Client: The target is a DNA alkylation repair protein from Actinomycetes.

Target sequence: MKTQQELACRLWETDDTAARLLAILICRPKAFERDELDVMLREARTPKVHDWLVNYVVKKNPHSEQLRLAWSADPDPVVASAGWALTTERVTNKPEALDLAGLLDIIEAEMKDAPERLQWAMNHCLAQIGIDHAEHRTRAIDIGERLEVLKDYPTSPGCTSPFAPIWITEIVRRQHDK

Starting minibinder: HDFDFFHSGFDREDEIEKIIKKAARKFLKKIKKNGFNEDNIEEILKEVKEVLKEFRKILELEDEYSFRR

The two are predicted to dock like this:
């Protein structure tokens, strides 16, 4: 073992949660090939490891858009949730050429009955569309009100509810205040 | 955010993440300063073991909150 990237790969191979979190933090995100990232995502059994892999590695890799498209279409809802997390990133950072109305169509049709991990990812995307894109905000809020996904999720005082109508409204209000 | 023991998940995860990331950044600074080669690999691996012990303690506290109330 001669490099920091080799250390990261060896840590990942241990299948230990702590070691995989360290691997994610020390790796060179752009050094991974597409097929390597696909295998790693499917191996990531712990939600924290899964989410960190997406957020700190895949989002920074040149294969991220190819993986976004492939994962979003995957029949495994945990893999699909990663595709939706990458889509939410695009909603904010590269929305040009992204079919926002089409994303809302899919969320409206599928989110209510989606498995938990996929449902959370779709709900985040719904909220992000409503936050970032005023032309879609009324529709995003209406979808959230009708589907009621996470409406009763327990929220501590001072924290924002993940219920999309509340989430969108609160963040937009804060943006207007400063 | 508030550290309410009954608050599930949404923002507490972010604080645990910050603590873990701080521990990793100290380790990474040492690697950048000292390099990574055959002469220091055993010392690097000793430090990896210590960082992982620290990560595991942080993760155990997170699990305790999630499952013990």
């Amino acid at each position: 073992m001669k490099t920091q990237q080799e250390l990261a790969c060896r840590l990942w191979e241990t299948d230990d949660t702590a070691a995989r979190l360290l691997a994610i933090l020390i790796c060179r995100p752009k050094a991974f090939e597409r097929d390597e990232l696909d295998v790693m995502l499917r191996e990531a059994r712990t939600p924290k490891v899964h989410d960190w892999l997406v957020n700190y590695v895949v989002k920074k890799n040149p294969h991220s858009e190819q993986l976004r498209l492939a994962w979003s279409a995957d029949p495994d809802p945990v893999v699909a949730s990663a595709g939706w997390a990458l889509t939410t990133e695009r909603v904010t950072n590269k929305p040009e050429a992204l079919d926002l109305a089409g994303l809302l169509d899919i969320i409206e049709a599928e989110m209510k009955d989606a498995p938990e991990r996929l449902q959370w990812a779709m709900n985040h995307c719904l909220a992000q569309i409503g936050i970032d894109h005023a032309e879609h905000r009324t529709r995003a809020i209406d979808i959230g009100e009708r589907l009621e996904v996470l409406k009763d999720y327990p929220t501590s005082p001072g924290c924002t509810s993940p219920f999309a109508p509340i989430w969108i409204t609160e963040i937009v209000r804060r943006q207007h205040d400063k | 955010h508030d550290f309410d023991f009954f608050h599930s998940g949404f923002d507490r995860e972010d604080e645990i993440e910050k603590i873990i990331k701080k521990a990793a950044r100290k380790f990474l600074k040492k690697i950048k300063k000292n390099g990574f080669n055959e002469d220091n690999i055993e010392e690097i691996l000793k430090e990896v073991k210590e960082v992982l012990k620290e990560f595991r303690k942080i993760l155990e506290l997170e699990d305790e909150y999630s499952f013990r109330r």

Consultant: Every structure and binding effect we discuss is computed, not measured.

Client: In the first trial, the binder gets E17R and I20T. Glu17 lies against the target's Trp52 and Tyr56, hydrogen bonding to the tyrosine, and Ile20 touches Trp52. Would these substitutions hurt predicted binding?

Consultant: No, likely no real effect. Arg17 and Thr20 keep those contacts, though the binder moves and its Lys21 loses a hydrogen bond to Tyr56. This aromatic patch seems to accept different partners. The start remains the parent sequence, the best so far, on which each trial builds.

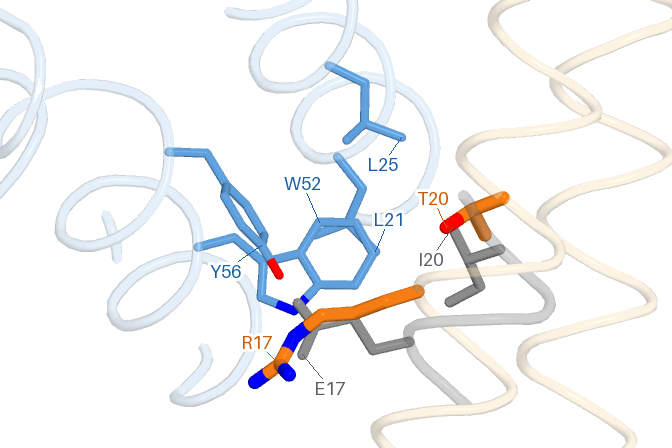
E17R and I20T beside the target's Trp52 and Tyr56, with old side chains gray, new ones orange and target residues blue. Here and below, any dashes link polar atoms that lie close in one sampled model; the description keeps to bonds found in a majority of the models.

Client: Ile31 grazes the target's Gln4, while Leu59 rests against its Ala18, Leu21 and Lys48. After I31D and L59F, is the binder predicted to bind more or less avidly?

Consultant: Much less avidly, as modelled. Asp31 reaches the target's Thr3 and hydrogen bonds to the Gln4 backbone, but Phe59 trades all three of leucine's partners for Thr17. The ring may fit poorly, or the aspartate may be costly to shield from water; the pair cannot be separated.

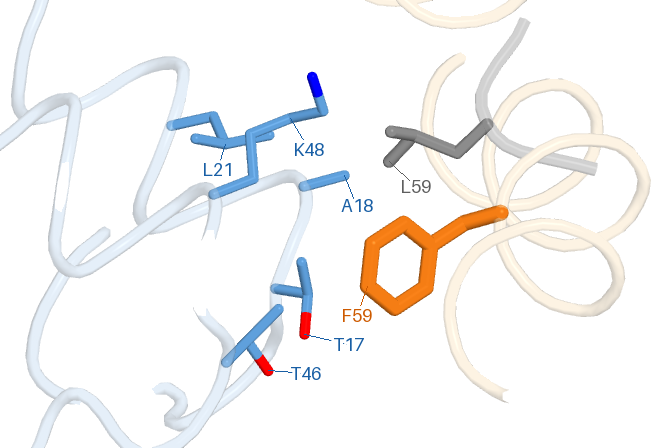
L59F with the target's Thr17, Ala18, Leu21 and Lys48.

Client: His7 brushes the target's Cys159, and Glu62 forms a salt bridge with its Lys48. Are H7T and E62I expected to increase affinity?

Consultant: No; a decrease is expected. Thr7 has no lasting partner, and Ile62 only skims Lys48. Isoleucine cannot pair with a positive charge, so the lost salt bridge is a plausible cause, although neither substitution is tested alone.

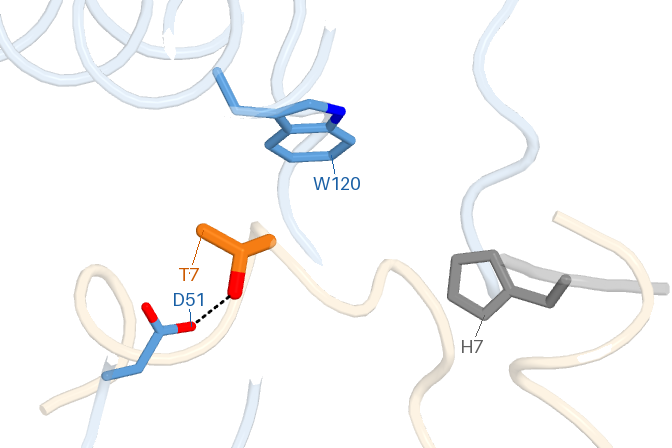
H7T near the target's Asp51 and Trp120, with the old binder laid onto the new pose.

Client: Val48, in the binder's second helix, touches the target's Leu7. Is the target predicted to be bound less tightly after V48M?

Consultant: Yes, far less tightly, by prediction. Methionine reaches both Leu7 and Leu11, but the binder repositions and its Phe55 loses the target's Leu21. The longer side chain probably crowds a space that suits compact valine.

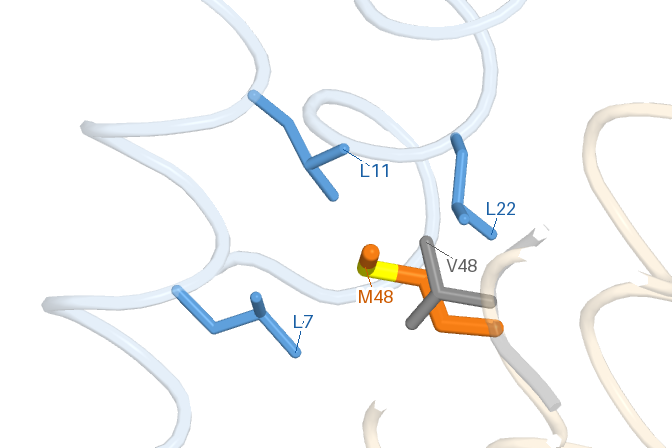
V48M among the target's Leu7, Leu11 and Leu22.

Client: Phe10, in the binder's opening loop, sits against the target's Trp120 and Trp167. Would F10H be expected to hurt how the binder sticks?

Consultant: No, little change is predicted. His10 leaves both tryptophans and just grazes the target's Tyr153, while the binder's Phe6 takes up Trp167 and Phe5 meets Thr160. The loop may compensate with its other aromatic residues. The parent sequence stays.

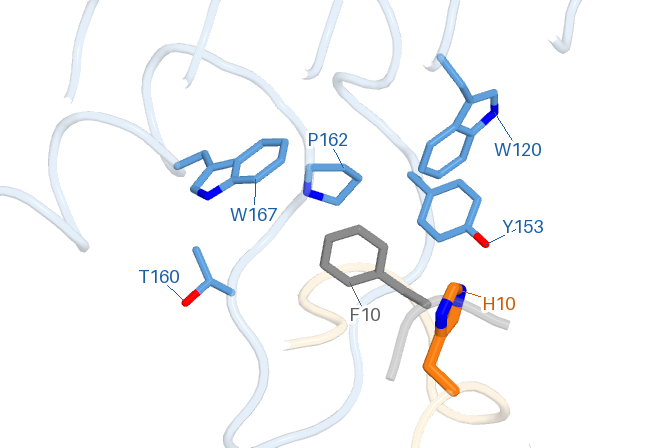
F10H with the target's Trp120, Tyr153 and Trp167.

Client: The binder's Asp2 has no regular partner on the target. After D2P, is the computed binding more or less avid?

Consultant: More avid, the prediction suggests, so D2P enters the parent sequence. Pro2 makes no lasting contact either. Elsewhere, the binder's Ile20, Ile31 and Ile41 gain the target's Lys48, Ile26 and Met1 respectively, while Phe27 and Leu28 lose their hold on Ile26, and Val48 leaves Leu7. Proline may restrict the loop's motion, but the contacts offer no clear explanation.

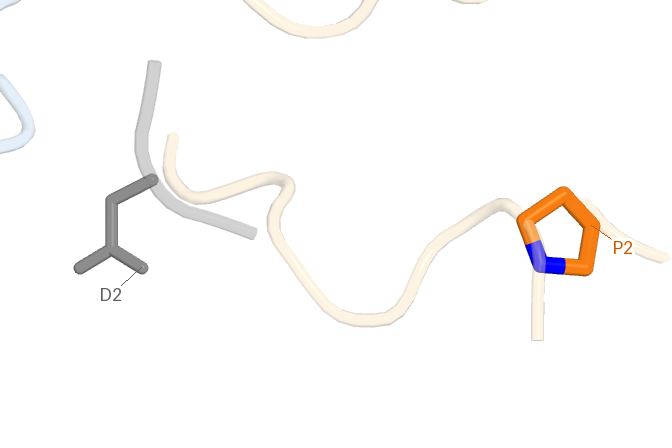
D2P, with the old binder laid onto the new pose and no target residue close enough to draw.

Client: The binder's His1 is now free of the target, whereas Phe36, in the loop between the helices, lies against the target's Met1, Lys2, Thr3 and Leu7. Is H1N with F36G expected to increase affinity?

Consultant: No; a decrease is expected. Neither new residue engages the target, and the binder settles differently, with Ile31 losing the target's Gln4 and Ile26. Glycine has nothing to replace the ring's broad surface, which is the likelier cause, though this trial alone cannot establish it.

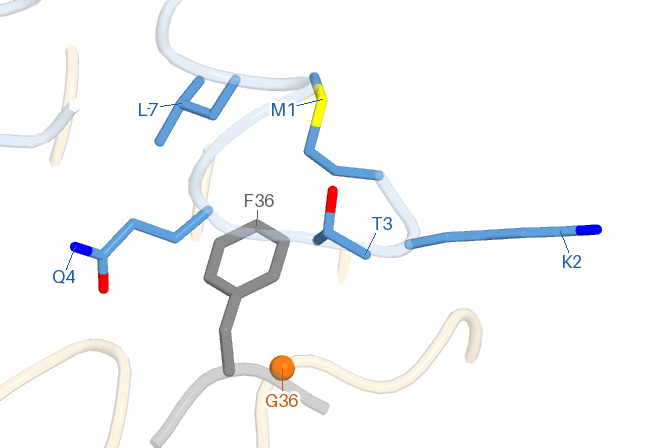
F36G beside the target's Met1, Lys2, Thr3 and Leu7.

Client: Ile41, early in the binder's second helix, touches the target's Met1. Will the modelled binding be less tight after I41E?

Consultant: No, about equally tight in the prediction. Glu41 finds no consistent partner; the binder's Leu28 gains the target's Leu25, and Ile31 loses Ile26. The Met1 contact appears dispensable. The parent sequence is unchanged.

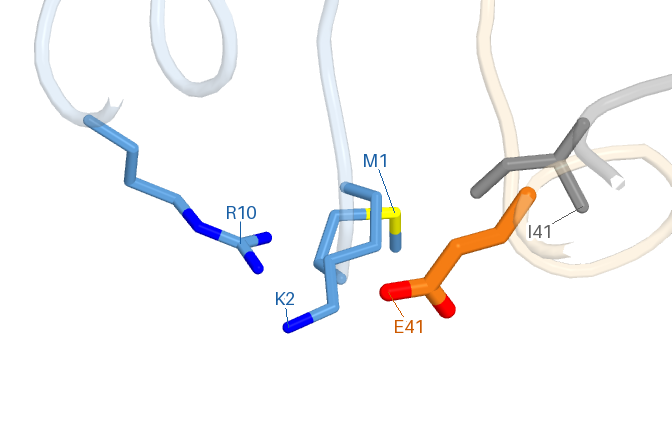
I41E near the target's Met1, Lys2 and Arg10.

Client: Back to Phe36, which covers the target's first three residues and Leu7. Would F36R be expected to hurt binding?

Consultant: Yes, it's predicted to hurt. Arg36 holds none of those contacts, and the binder rearranges much as it does with glycine. This single substitution shows that the position matters. Size alone seems insufficient, perhaps because a flexible positive side chain is a poor match for nonpolar Leu7 and positive Lys2.

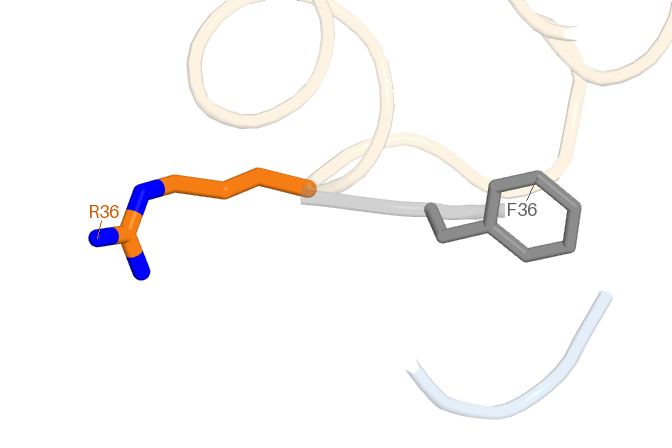
F36R, with the old binder laid onto the new pose and no target residue within drawing range.

Client: The binder's Val51 touches the target's Leu22. After V51I, is the binder expected to bind more or less avidly?

Consultant: Apparently neither; predicted binding looks unchanged. Ile51 keeps Leu22. The binder adjusts, and its Phe3 replaces Phe10 against the target's Trp167. Isoleucine preserves valine's branched, nonpolar character, and there seems to be room for the extra carbon. Valine stays.

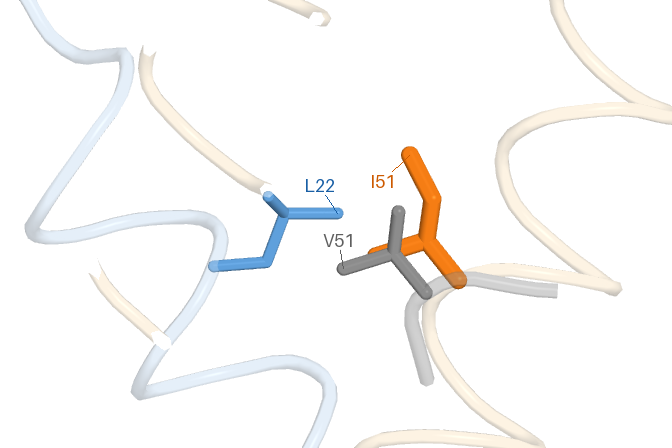
V51I against the target's Leu22.

Client: This trial combines L28V and F36Q. Leu28 only skims the target's Leu25 and Ile26, while Phe36 covers its Met1, Lys2, Thr3 and Leu7. Is affinity expected to increase?

Consultant: No; a decrease is expected. Val28 meets the target's Gln4 and Ile26, but Gln36 makes no stable contact. Glycine, arginine and glutamine all abandon this patch, suggesting that it needs a broad hydrophobic side chain. Valine's own effect remains unknown.

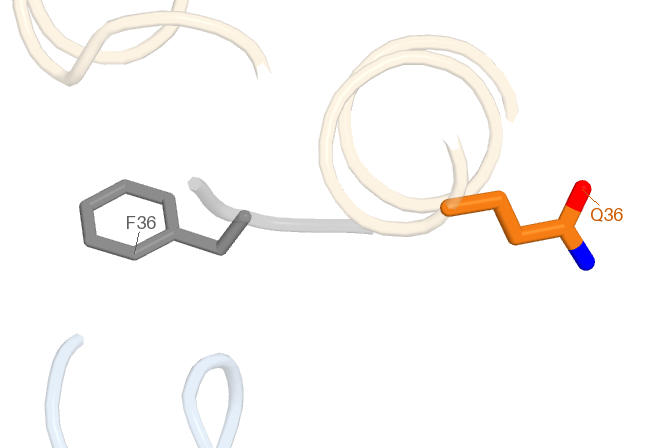
F36Q, with the old binder laid onto the new pose and no target residue near enough to show.

Client: Now take L28I with I41E. Leu28 lightly touches the target's Leu25 and Ile26, and Ile41 touches its Met1. Is the target predicted to be bound less tightly?

Consultant: No, more tightly, as modelled, and both join Pro2 in the parent sequence. Ile28 rests on Leu25, and with the binder repositioned, Glu41 forms salt bridges to the target's Lys2 and Arg10. I41E alone gave neither the bridges nor a gain, so Ile28 may help seat the binder where glutamate can reach those charges. L28I is not tested on its own.

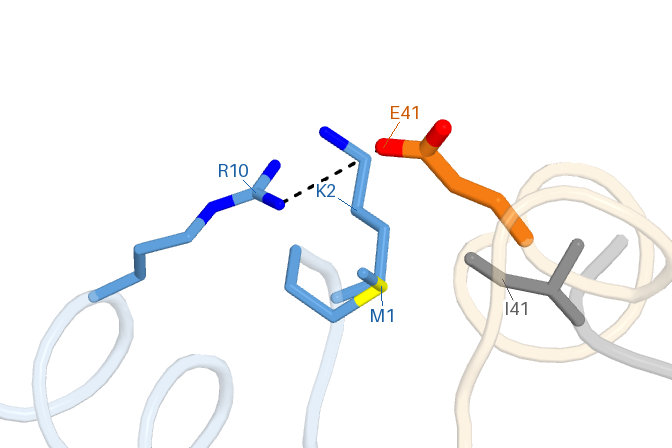
I41E with the target's Met1, Lys2 and Arg10.

Client: Gly35 stays clear of the target, and Phe55 spans its Ala18, Leu21, Leu22 and Leu25. Would G35H and F55A hurt the computed binding?

Consultant: Yes, they're predicted to hurt. His35 finds no partner, and Ala55 merely grazes Ala18. The binder moves, and its Glu17 and Lys21 lose contacts with the target's Tyr56. Removing the ring probably leaves a hydrophobic gap, although replacing a flexible loop glycine could also contribute.

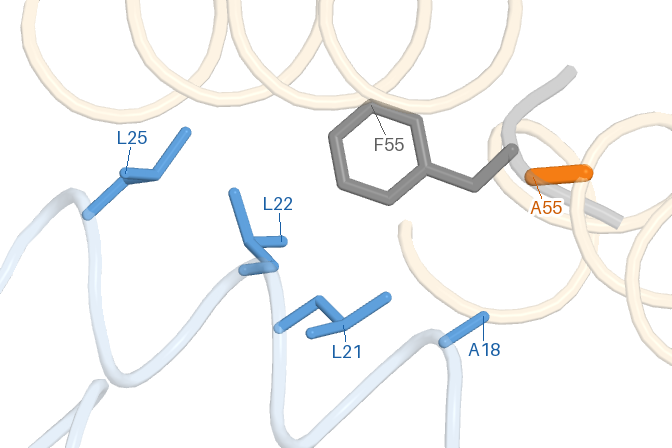
F55A facing the target's Ala18, Leu21, Leu22 and Leu25.

Client: In the binder's opening loop, Phe5 brushes the target's Asp51, and His7 currently has no partner. After F5E and H7D, is predicted binding more or less avid?

Consultant: Apparently neither; the prediction hardly changes. The binder moves, Glu5 stays off the target, and Asp7 skims its Pro154, Thr155 and Ser156. These positions seem loosely enough engaged to tolerate negative charges. Neither substitution is kept.

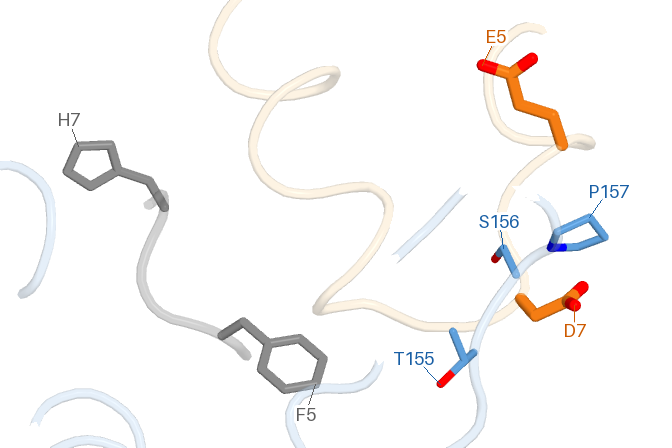
F5E and H7D near the target's Thr155, Ser156 and Pro157, with the old binder laid onto the new pose.

Client: What about F5E with N40G? Phe5 grazes the target's Asp51, and Asn40, just before the binder's second helix, makes no regular target contact. Is an increase in affinity expected?

Consultant: No; a decrease is expected. Glu5 gains a backbone hydrogen bond with the target's Arg174, and Gly40 touches nothing on the target. However, the binder's Glu41 loses its salt bridge to Lys2, and Ile28 leaves Leu25. Since F5E was tolerated alongside H7D, suspicion falls on N40G, without proof. Asparagine often caps the start of a helix and may hold Glu41 in place.

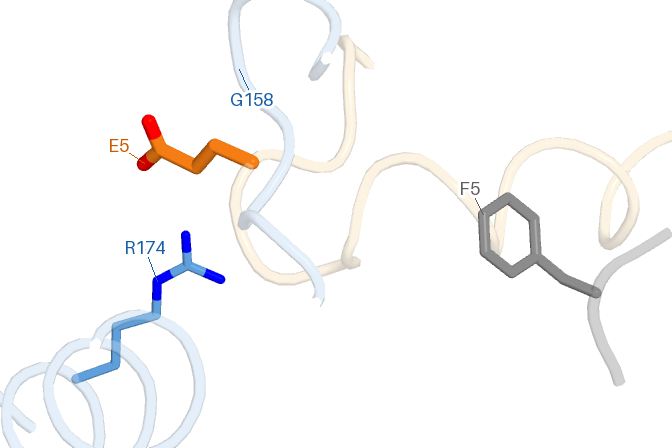
F5E near the target's Gly158 and Arg174, with the old binder laid onto the new pose.

Client: Glu38 touches the target's Lys2, and Leu52 nestles against its Ala18, Ala19 and Leu22. Will the modelled binding be less tight after E38Q and L52F?

Consultant: Yes, much less tight, the prediction says. Gln38 leaves Lys2, and Phe52 keeps the alanines but loses Leu22. The binder is displaced, and Ile28 comes off the target's Leu25. The bulky ring may wedge the helices apart, and losing a negative charge near Lys2 may add to the cost.

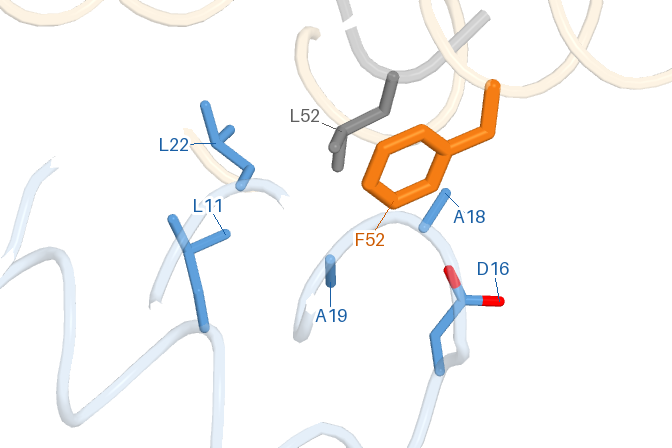
L52F with the target's Ala18, Ala19 and Leu22.

Client: Which design comes out best overall?

Consultant: The one carrying D2P, L28I and I41E. It is predicted to bind better than the start, with a confidently modelled interface.

Final sequence: HPFDFFHSGFDREDEIEKIIKKAARKFIKKIKKNGFNEDNEEEILKEVKEVLKEFRKILELEDEYSFRR

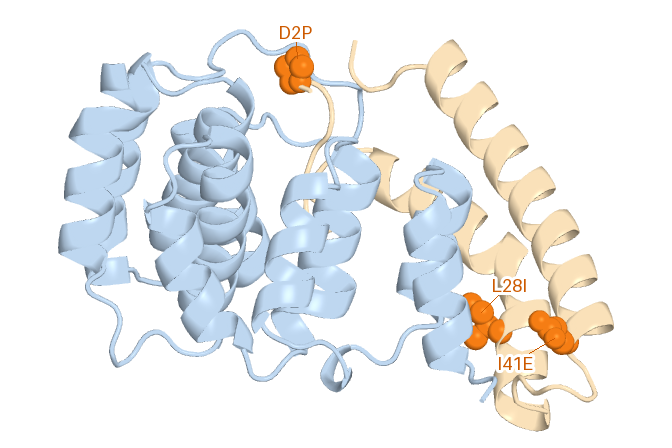
The final complex, with the target pale blue, the binder pale orange and side chains that differ from the start as orange spheres.

Client: What does this target want from a binder?

Consultant: The predictions favor a closely fitted hydrophobic face against the target's Ala18, Ala19, Leu21, Leu22 and Leu25. The binder supplies compact valine at 48, valine or isoleucine at 51, leucines at 52 and 59, and a large ring at 55, supported by Phe27 and Ile28. They also favor Phe36 over the target's Lys2, Thr3 and Leu7.

Around that face, the modelled charges are complementary: the binder's Glu41 pairs with the target's Lys2 and Arg10, Arg56 with Asp16, and Glu62 with Lys48. Binder positions 17, 20 and 21 cover the target's Trp52 and Tyr56, with some latitude at the first two. The opening loop tolerates several changes, and proline is preferred to aspartate at 2.

The predictions argue against methionine at 48 and against glycine or polar replacements at 36. Less certainly, because the substitutions came in pairs, they discourage rings at 52 or 59, shrinking Phe55, removing Glu62's charge and replacing Asn40 with glycine.